# Substitutions in a minibinder against Neurotensin receptor R8

Target, Neurotensin receptor R8: MTDITDRHTLRRMSRSELITAGQEAEFQHDYERARIVWSFALHVATTTINKNLAIAHIRRCDTLLHKSKAVPGNNPCGSGQRV

Starting minibinder: SIAAIKQHLQGYKKPALQAVQRSIKRIKAEAKSKADAKRRLKRALRVFEEQIEQERDVNLEVVKQMPDRKEAEKVVYDFEKRLKKLVKKIISAQ

The two are predicted to dock like this:
């Protein structure tokens, strides 16, 4: 678990370190911290692919943070594999 | 551009394996019996497999926009298969 959501620390981190920290936070189900980290990863991304990867993770985090507000049938077709 | 996806996936592998090891350590320390530990490890394996599948889906969404989509998709699926096998091997060895 990273205890780092301090903006000064995140600002000093490389893209690779931000990816690692974002993934670690997601594995710990700390989606608020993960979203903050992925937002910094997006900010430093210089290629479209790296920007899109960060955006996709931000969207994942937002979905998971808002799942308690979501309508239960909010298009669950994507879970057809009984996930 | 394929290199970017590979770099992203390599950045995922280390945290994923560290999370697996931390989960194993926690399960062994907290389990009430060997049977309880085995049950918790089996549940953890399923959770990690689902998390790897979620990372796969994130990367598939991004690579579908690439001109070399077919090759990029293969890289993502190959990574998923290899990591799932490794995690299963680590957990099963407990």
């Amino acid at each position: 678990m990273t205890d780092i959501t301090d903006r000064h620390t995140l600002r000093r981190m490389s893209r690779s370190e931000l990816i690692t920290a974002g993934q670690e936070a997601e594995f710990q189900h700390d989606y608020e911290r993960a979203r903050i980290v992925w937002s910094f990863a997006l900010h430093v991304a210089t290629t479209t692919i790296n920007k899109n990867l960060a955006i996709a993770h931000i969207r994942r985090c937002d979905t998971l943070l808002h799942k308690s507000k979501a309508v239960p049938g909010n298009n669950p077709c994507g879970s057809g594999q009984r996930v | 551009s394929i290199a970017a996806i590979k770099q992203h996936l390599q950045g995922y592998k280390k945290p994923a394996l560290q999370a697996v090891q931390r989960s194993i350590k926690r399960i062994k320390a907290e389990a009430k019996s060997k049977a309880d530990a085995k049950r918790r490890l089996k549940r953890a394996l399923r959770v990690f497999e689902e998390q790897i599948e979620q990372e796969r889906d994130v990367n598939l969404e991004v690579v579908k926009q690439m001109p070399d989509r077919k090759e990029a998709e293969k890289v993502v699926y190959d990574f998923e298969k290899r990591l799932k096998k490794l995690v299963k091997k680590i957990i099963s060895a407990q």

All structures and outcomes here are computed predictions, and none comes from a measurement.

## 1. E55N/V58I

In helix 2 of the binder, Glu55 hydrogen-bonds to target Gln23 and His57, and Val58 rests against target Ala56 and His57. Computed binding is essentially unchanged, so the starting design remains the parent sequence. The shorter Asn55 loses the hydrogen bonds, while Ile58 additionally reaches target Arg60. The added packing may offset the loss.

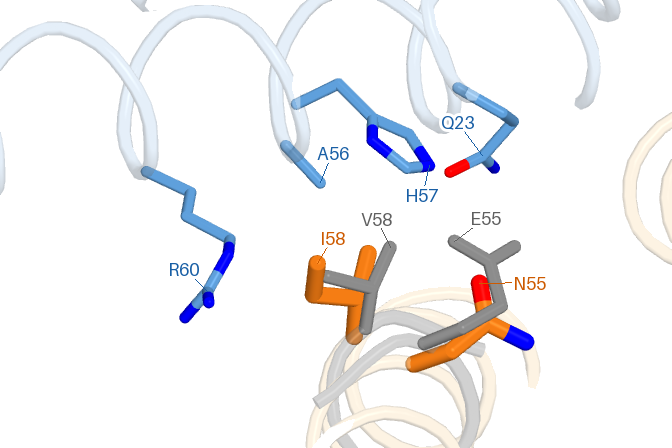
E55N/V58I near target Gln23, Ala56, His57 and Arg60, with old side chains in gray, new ones in orange and target residues in blue. The close-ups each come from a single predicted structure, whose polar contacts are dashed; the text goes by what most predictions agree on, which may be fewer bonds.

## 2. I5V/H8E

In helix 1, Ile5 contacts target Ile49 and Leu53, while His8 lies against target Trp38 and Leu53 and hydrogen-bonds to His57. The variant is predicted to be damaging and is dropped. It cannot be placed reliably on the target, but a carboxylate plausibly suits these largely nonpolar surroundings poorly.

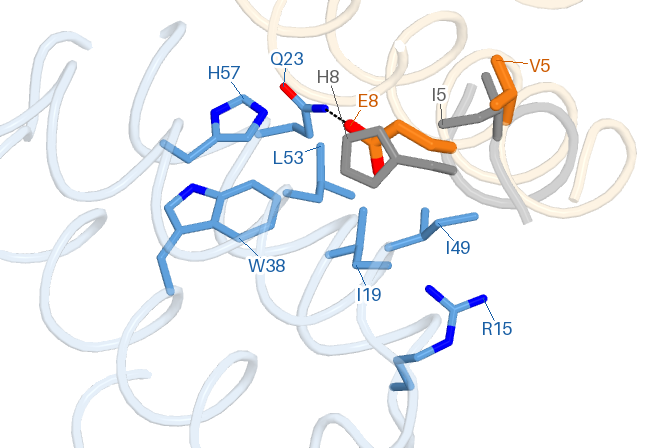
I5V/H8E near target Trp38, Ile49, Leu53 and His57.

## 3. S1E/A4F

The binder's terminal Ser1 grazes target Ile49, against which Ala4 of helix 1 packs. Computed binding goes down. Glu1 stays peripheral and Phe4 adds contact with target Asn50, but binder Glu55 loses its hydrogen bond to target Gln23. The bulky ring may disturb the fit further along the interface.

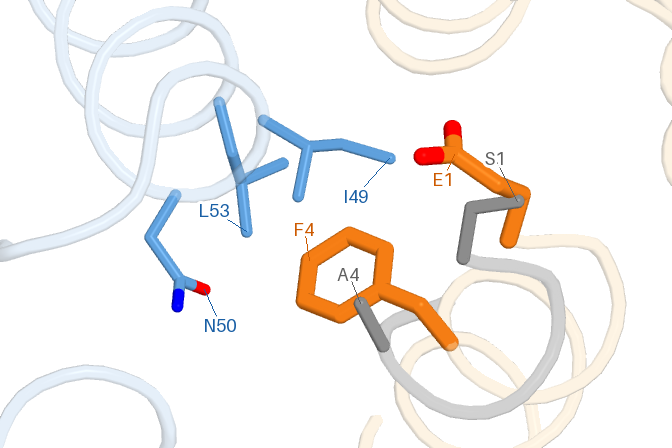
S1E/A4F beside target Ile49, Asn50 and Leu53.

## 4. E55N/V62W

Binder Glu55 bonds to target Gln23 and His57, and Val62, also in helix 2, sits against target Ile49, Asn52 and Leu53. Together the substitutions lower computed binding. Trp62 keeps those neighbors and hydrogen-bonds to the backbone of target Ile49, whereas Asn55 makes no lasting contact. Either the lost glutamate bonds or the indole's bulk could be responsible.

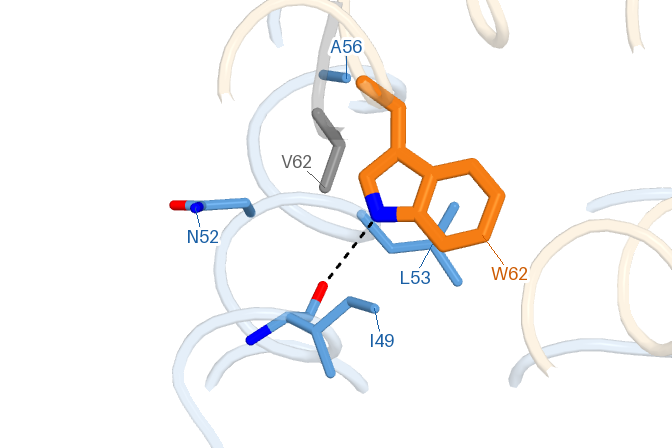
V62W with target Ile49, Asn52, Leu53 and Ala56.

## 5. H8Q/G11Y

His8 engages target Trp38, Leu53 and His57, while Gly11, a turn along helix 1, only skims target Ile19 and Thr20. This pair is predicted to be damaging. Tyr11 meets target Ser16 and Ile19, but Gln8 retains only target Leu53, suggesting that a ring at position 8 matters.

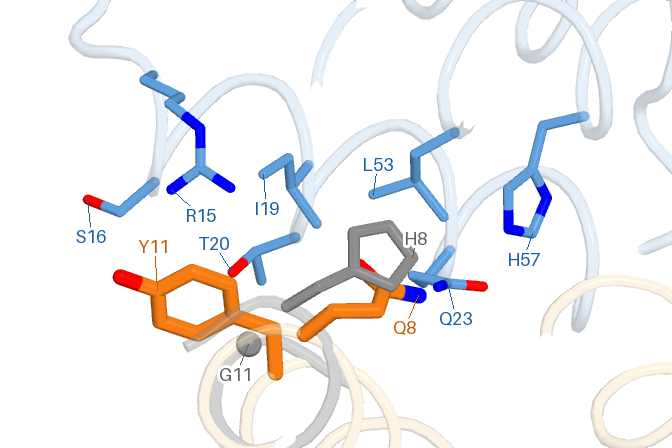
H8Q/G11Y near target Ser16, Ile19, Leu53 and His57.

## 6. F48I/V62D

Phe48 in helix 2 packs against target Phe27, and binder Val62 against target Ile49, Asn52 and Leu53. Computed binding goes down sharply, and no dependable arrangement of the complex emerges. Likely costs are a charge beside nonpolar side chains and the loss of an aromatic partner for target Phe27.

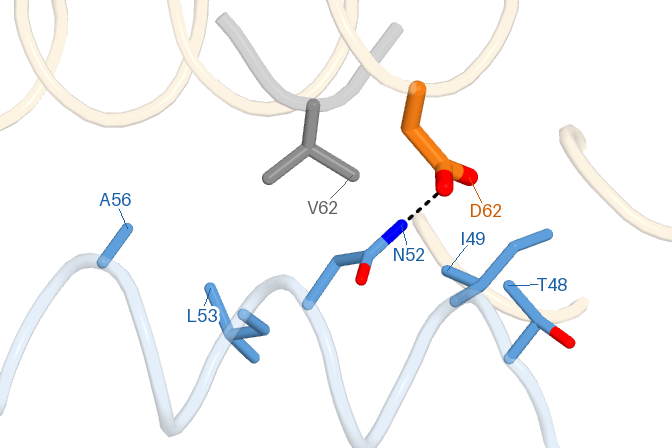
V62D beside target Ile49, Asn52 and Leu53.

## 7. V62M/M66V

Binder Val62 and the loop residue Met66 both touch target Ile49, with Val62 also meeting target Asn52 and Leu53. The variant is predicted to be severely damaging, and its position on the target is uncertain. Both new residues are hydrophobic, so shape probably matters here as well as polarity.

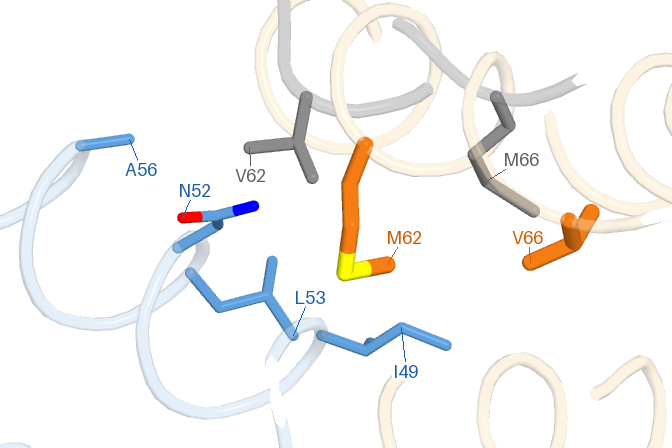
V62M/M66V near target Ile49, Asn52, Leu53 and Ala56.

## 8. A19M/V62L

Ala19 in helix 1 contacts target Phe27, while binder Val62 covers target Ile49, Asn52 and Leu53. A large fall in computed binding follows, with no trustworthy contacts to inspect. Leucine may fit less well than the compact, β-branched valine, although Met19 could also contribute.

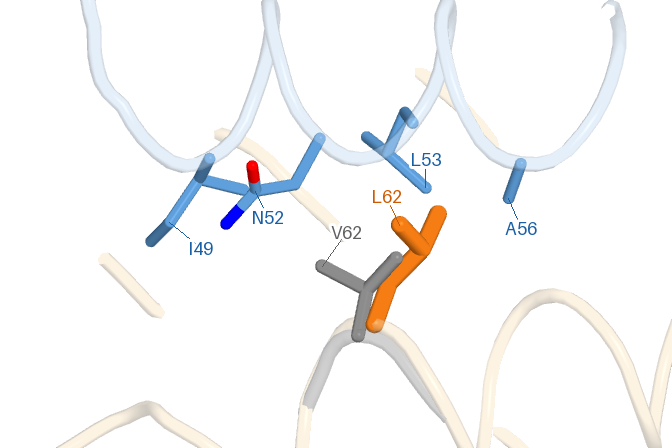
V62L, overlaid on the pose of the parent sequence, with target Ile49, Asn52, Leu53 and Ala56.

## 9. E55N/M66W

Binder Glu55 hydrogen-bonds to target Gln23 and His57, and binder Met66 leans on target Ile49. Computed binding goes down. Trp66 preserves the Ile49 contact, but Asn55 hardly reaches the former partners of Glu55. Unlike in variant 1, no added packing appears that might compensate.

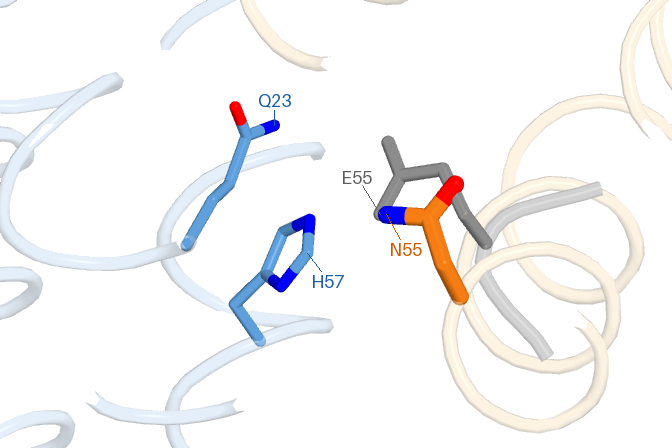
E55N with target Gln23 and His57.

## 10. A19L/F48Y

Binder Ala19 and Phe48 both lie against target Phe27. The substitutions are predicted to be tolerated but bring no gain, so the parent sequence is still the starting design. Both new residues keep that contact, and Leu19 extends to target Glu24 and Gln28. Binder Glu55 now lies near target Glu26, and their repulsion may cancel any benefit.

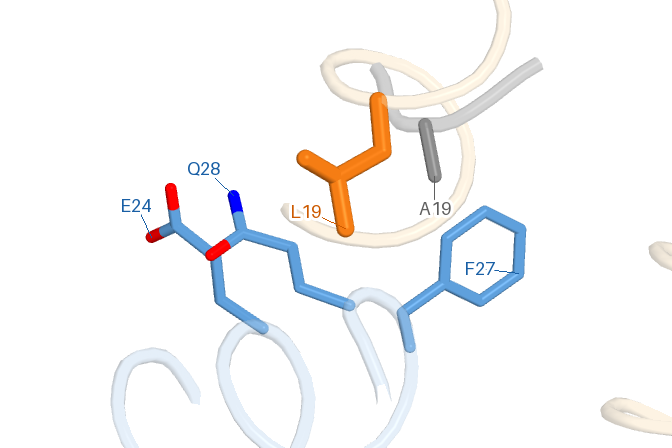
A19L beside target Glu24, Phe27 and Gln28.

## 11. H8F/V76I

Binder His8 touches target Trp38 and Leu53 and bonds to His57, while Val76 in helix 3 has no persistent target contact. Computed binding goes up, and the variant becomes the parent sequence. Phe8 gives up the hydrogen bond but packs among target Ile19, Trp38, Leu53 and His57. A nonpolar ring probably suits this site better, though an indirect effect of Ile76, still off the interface, cannot be excluded.

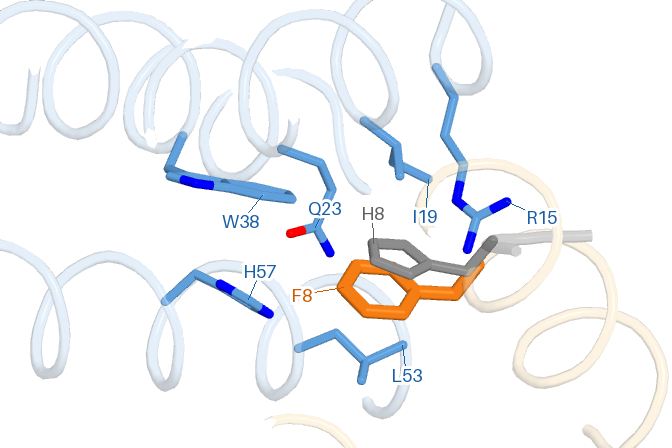
H8F among target Ile19, Trp38, Leu53 and His57.

## 12. A4Q/A16W

In helix 1, Ala4 now only brushes target Arg15, Ile49 and Asn50, and Ala16 contacts target Phe27. The change is predicted to be damaging. Gln4 and Trp16 pack against target Ile49 and Phe27, respectively, but the binder shifts and its Phe8 leaves target Ile19 and Trp38. Larger side chains here may keep the helix from seating closely.

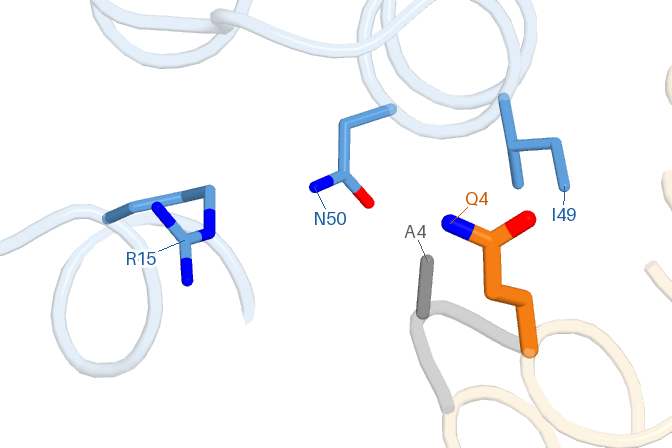
A4Q near target Arg15, Ile49 and Asn50.

## 13. N59L/Y77R

Asn59 in helix 2 lightly touches target Leu53, and Tyr77 in helix 3 makes no regular target contact. The pair is predicted to be advantageous and is carried forward. Leu59 only grazes target Leu53 and His57, and Arg77 remains uninvolved, so their own contacts do not explain the gain. Elsewhere, binder Ala4 and Glu55 gain packing with target Ile49 and His57, respectively.

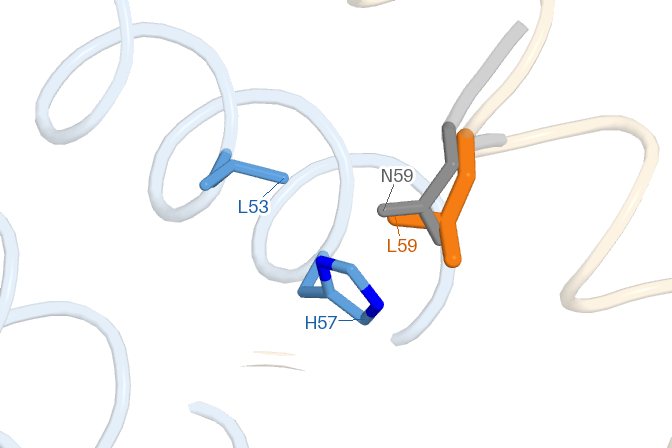
N59L with target Leu53 and His57.

## 14. Q51Y/E55L

Gln51 in helix 2 rests on target Phe27. Binder Glu55 bonds to target Gln23 and His57 and now forms a salt bridge with target Arg60. Computed binding goes down steeply. Tyr51 hydrogen-bonds to target Glu26 and meets Phe27 and Arg60, but Leu55 scarcely reaches target His57. Losing the glutamate's polar network is a likely cause.

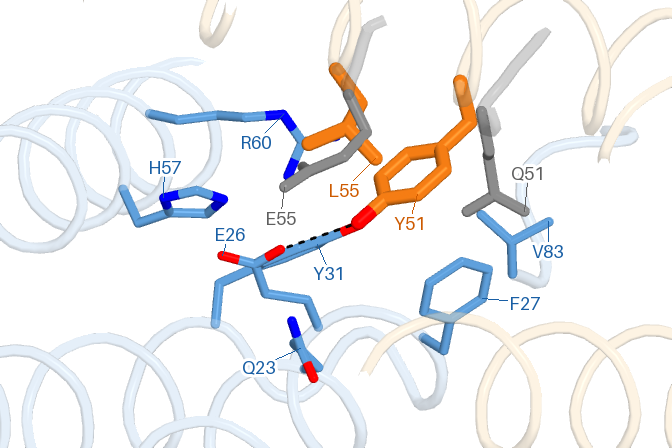
Q51Y/E55L near target Gln23, Glu26, Phe27, His57 and Arg60.

## 15. Q7K/P15T

In helix 1, Gln7 hydrogen-bonds to target Arg15, and Pro15 contacts target Thr20, Gln23, Glu24 and Phe27. Computed binding goes up, and both substitutions join the parent sequence. Lys7 has no stable target partner, while Thr15 hydrogen-bonds to target Gln23 in place of binder Glu55 and keeps most of the packing. Threonine may help through its hydroxyl and by restoring the backbone NH that proline lacks.

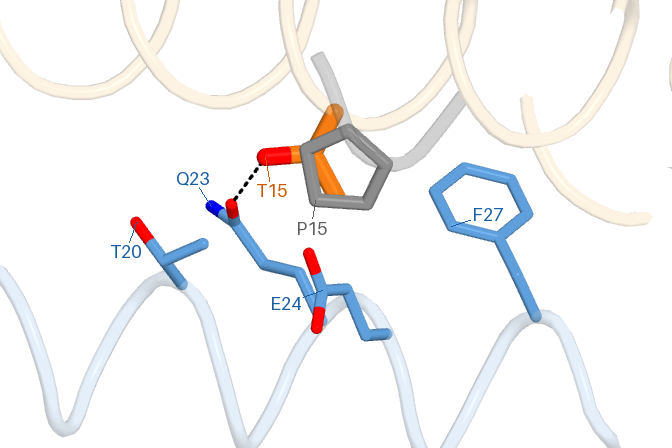
P15T beside target Thr20, Gln23, Glu24 and Phe27.

## 16. Y12S/A16R

Tyr12 in helix 1 covers target Gln23 and Phe27, and binder Ala16 also meets Phe27. The variant is predicted to be highly damaging. Ser12 hydrogen-bonds to target Gln23, but binder Thr15 loses its hold on that residue, and Arg16 finds no consistent partner. Reduced packing around target Phe27 probably contributes.

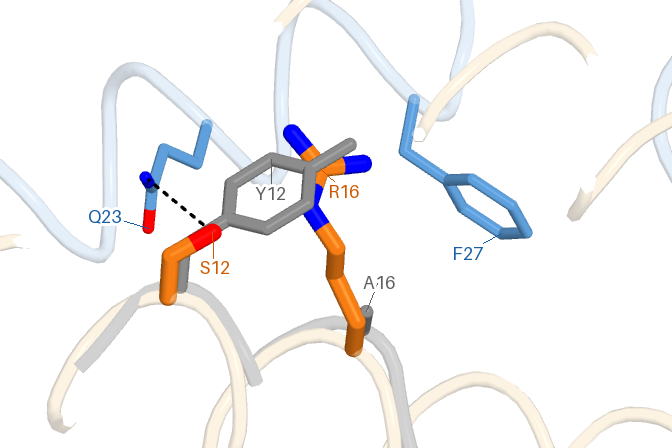
Y12S/A16R with target Gln23 and Phe27.

## Final design and predicted preferences

The best design is variant 15, which carries Q7K/H8F/P15T/N59L/V76I/Y77R. Its computed binding is far above that of the starting design, and its interface is predicted with confidence.

Final sequence: SIAAIKKFLQGYKKTALQAVQRSIKRIKAEAKSKADAKRRLKRALRVFEEQIEQERDVLLEVVKQMPDRKEAEKVIRDFEKRLKKLVKKIISAQ

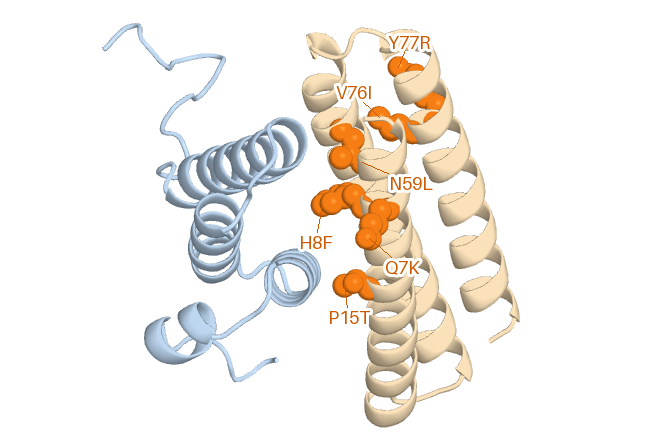
The final complex, with the target in pale blue, the binder in pale orange and side chains that differ from the start as orange spheres.

Because substitutions come in pairs, preferences at single positions are inferences. The predictions favor a nonpolar aromatic ring at binder position 8, facing target Ile19, Trp38, Leu53 and His57. They also favor surrounding target Phe27 with binder Tyr12, Thr15, Ala16, Ala19, Phe48 and Gln51, with leucine at 19 and tyrosine at 48 tolerated together. The preferred polar links run from binder Thr15 to target Gln23, from binder Gln51 to the backbone of target Glu26, and from binder Glu55 to target His57 and Arg60. Aliphatic binder residues Ala4, Ile5, Val58 and Val62 cover the target surface from Ile49 to Arg60.

The predictions disfavor larger residues at binder positions 4 and 16, glutamate or glutamine at 8, loss of the ring at 12, and removal of Glu55 without compensation. Every variant that replaces Val62 or Met66 lowers computed binding, so both appear best left in place.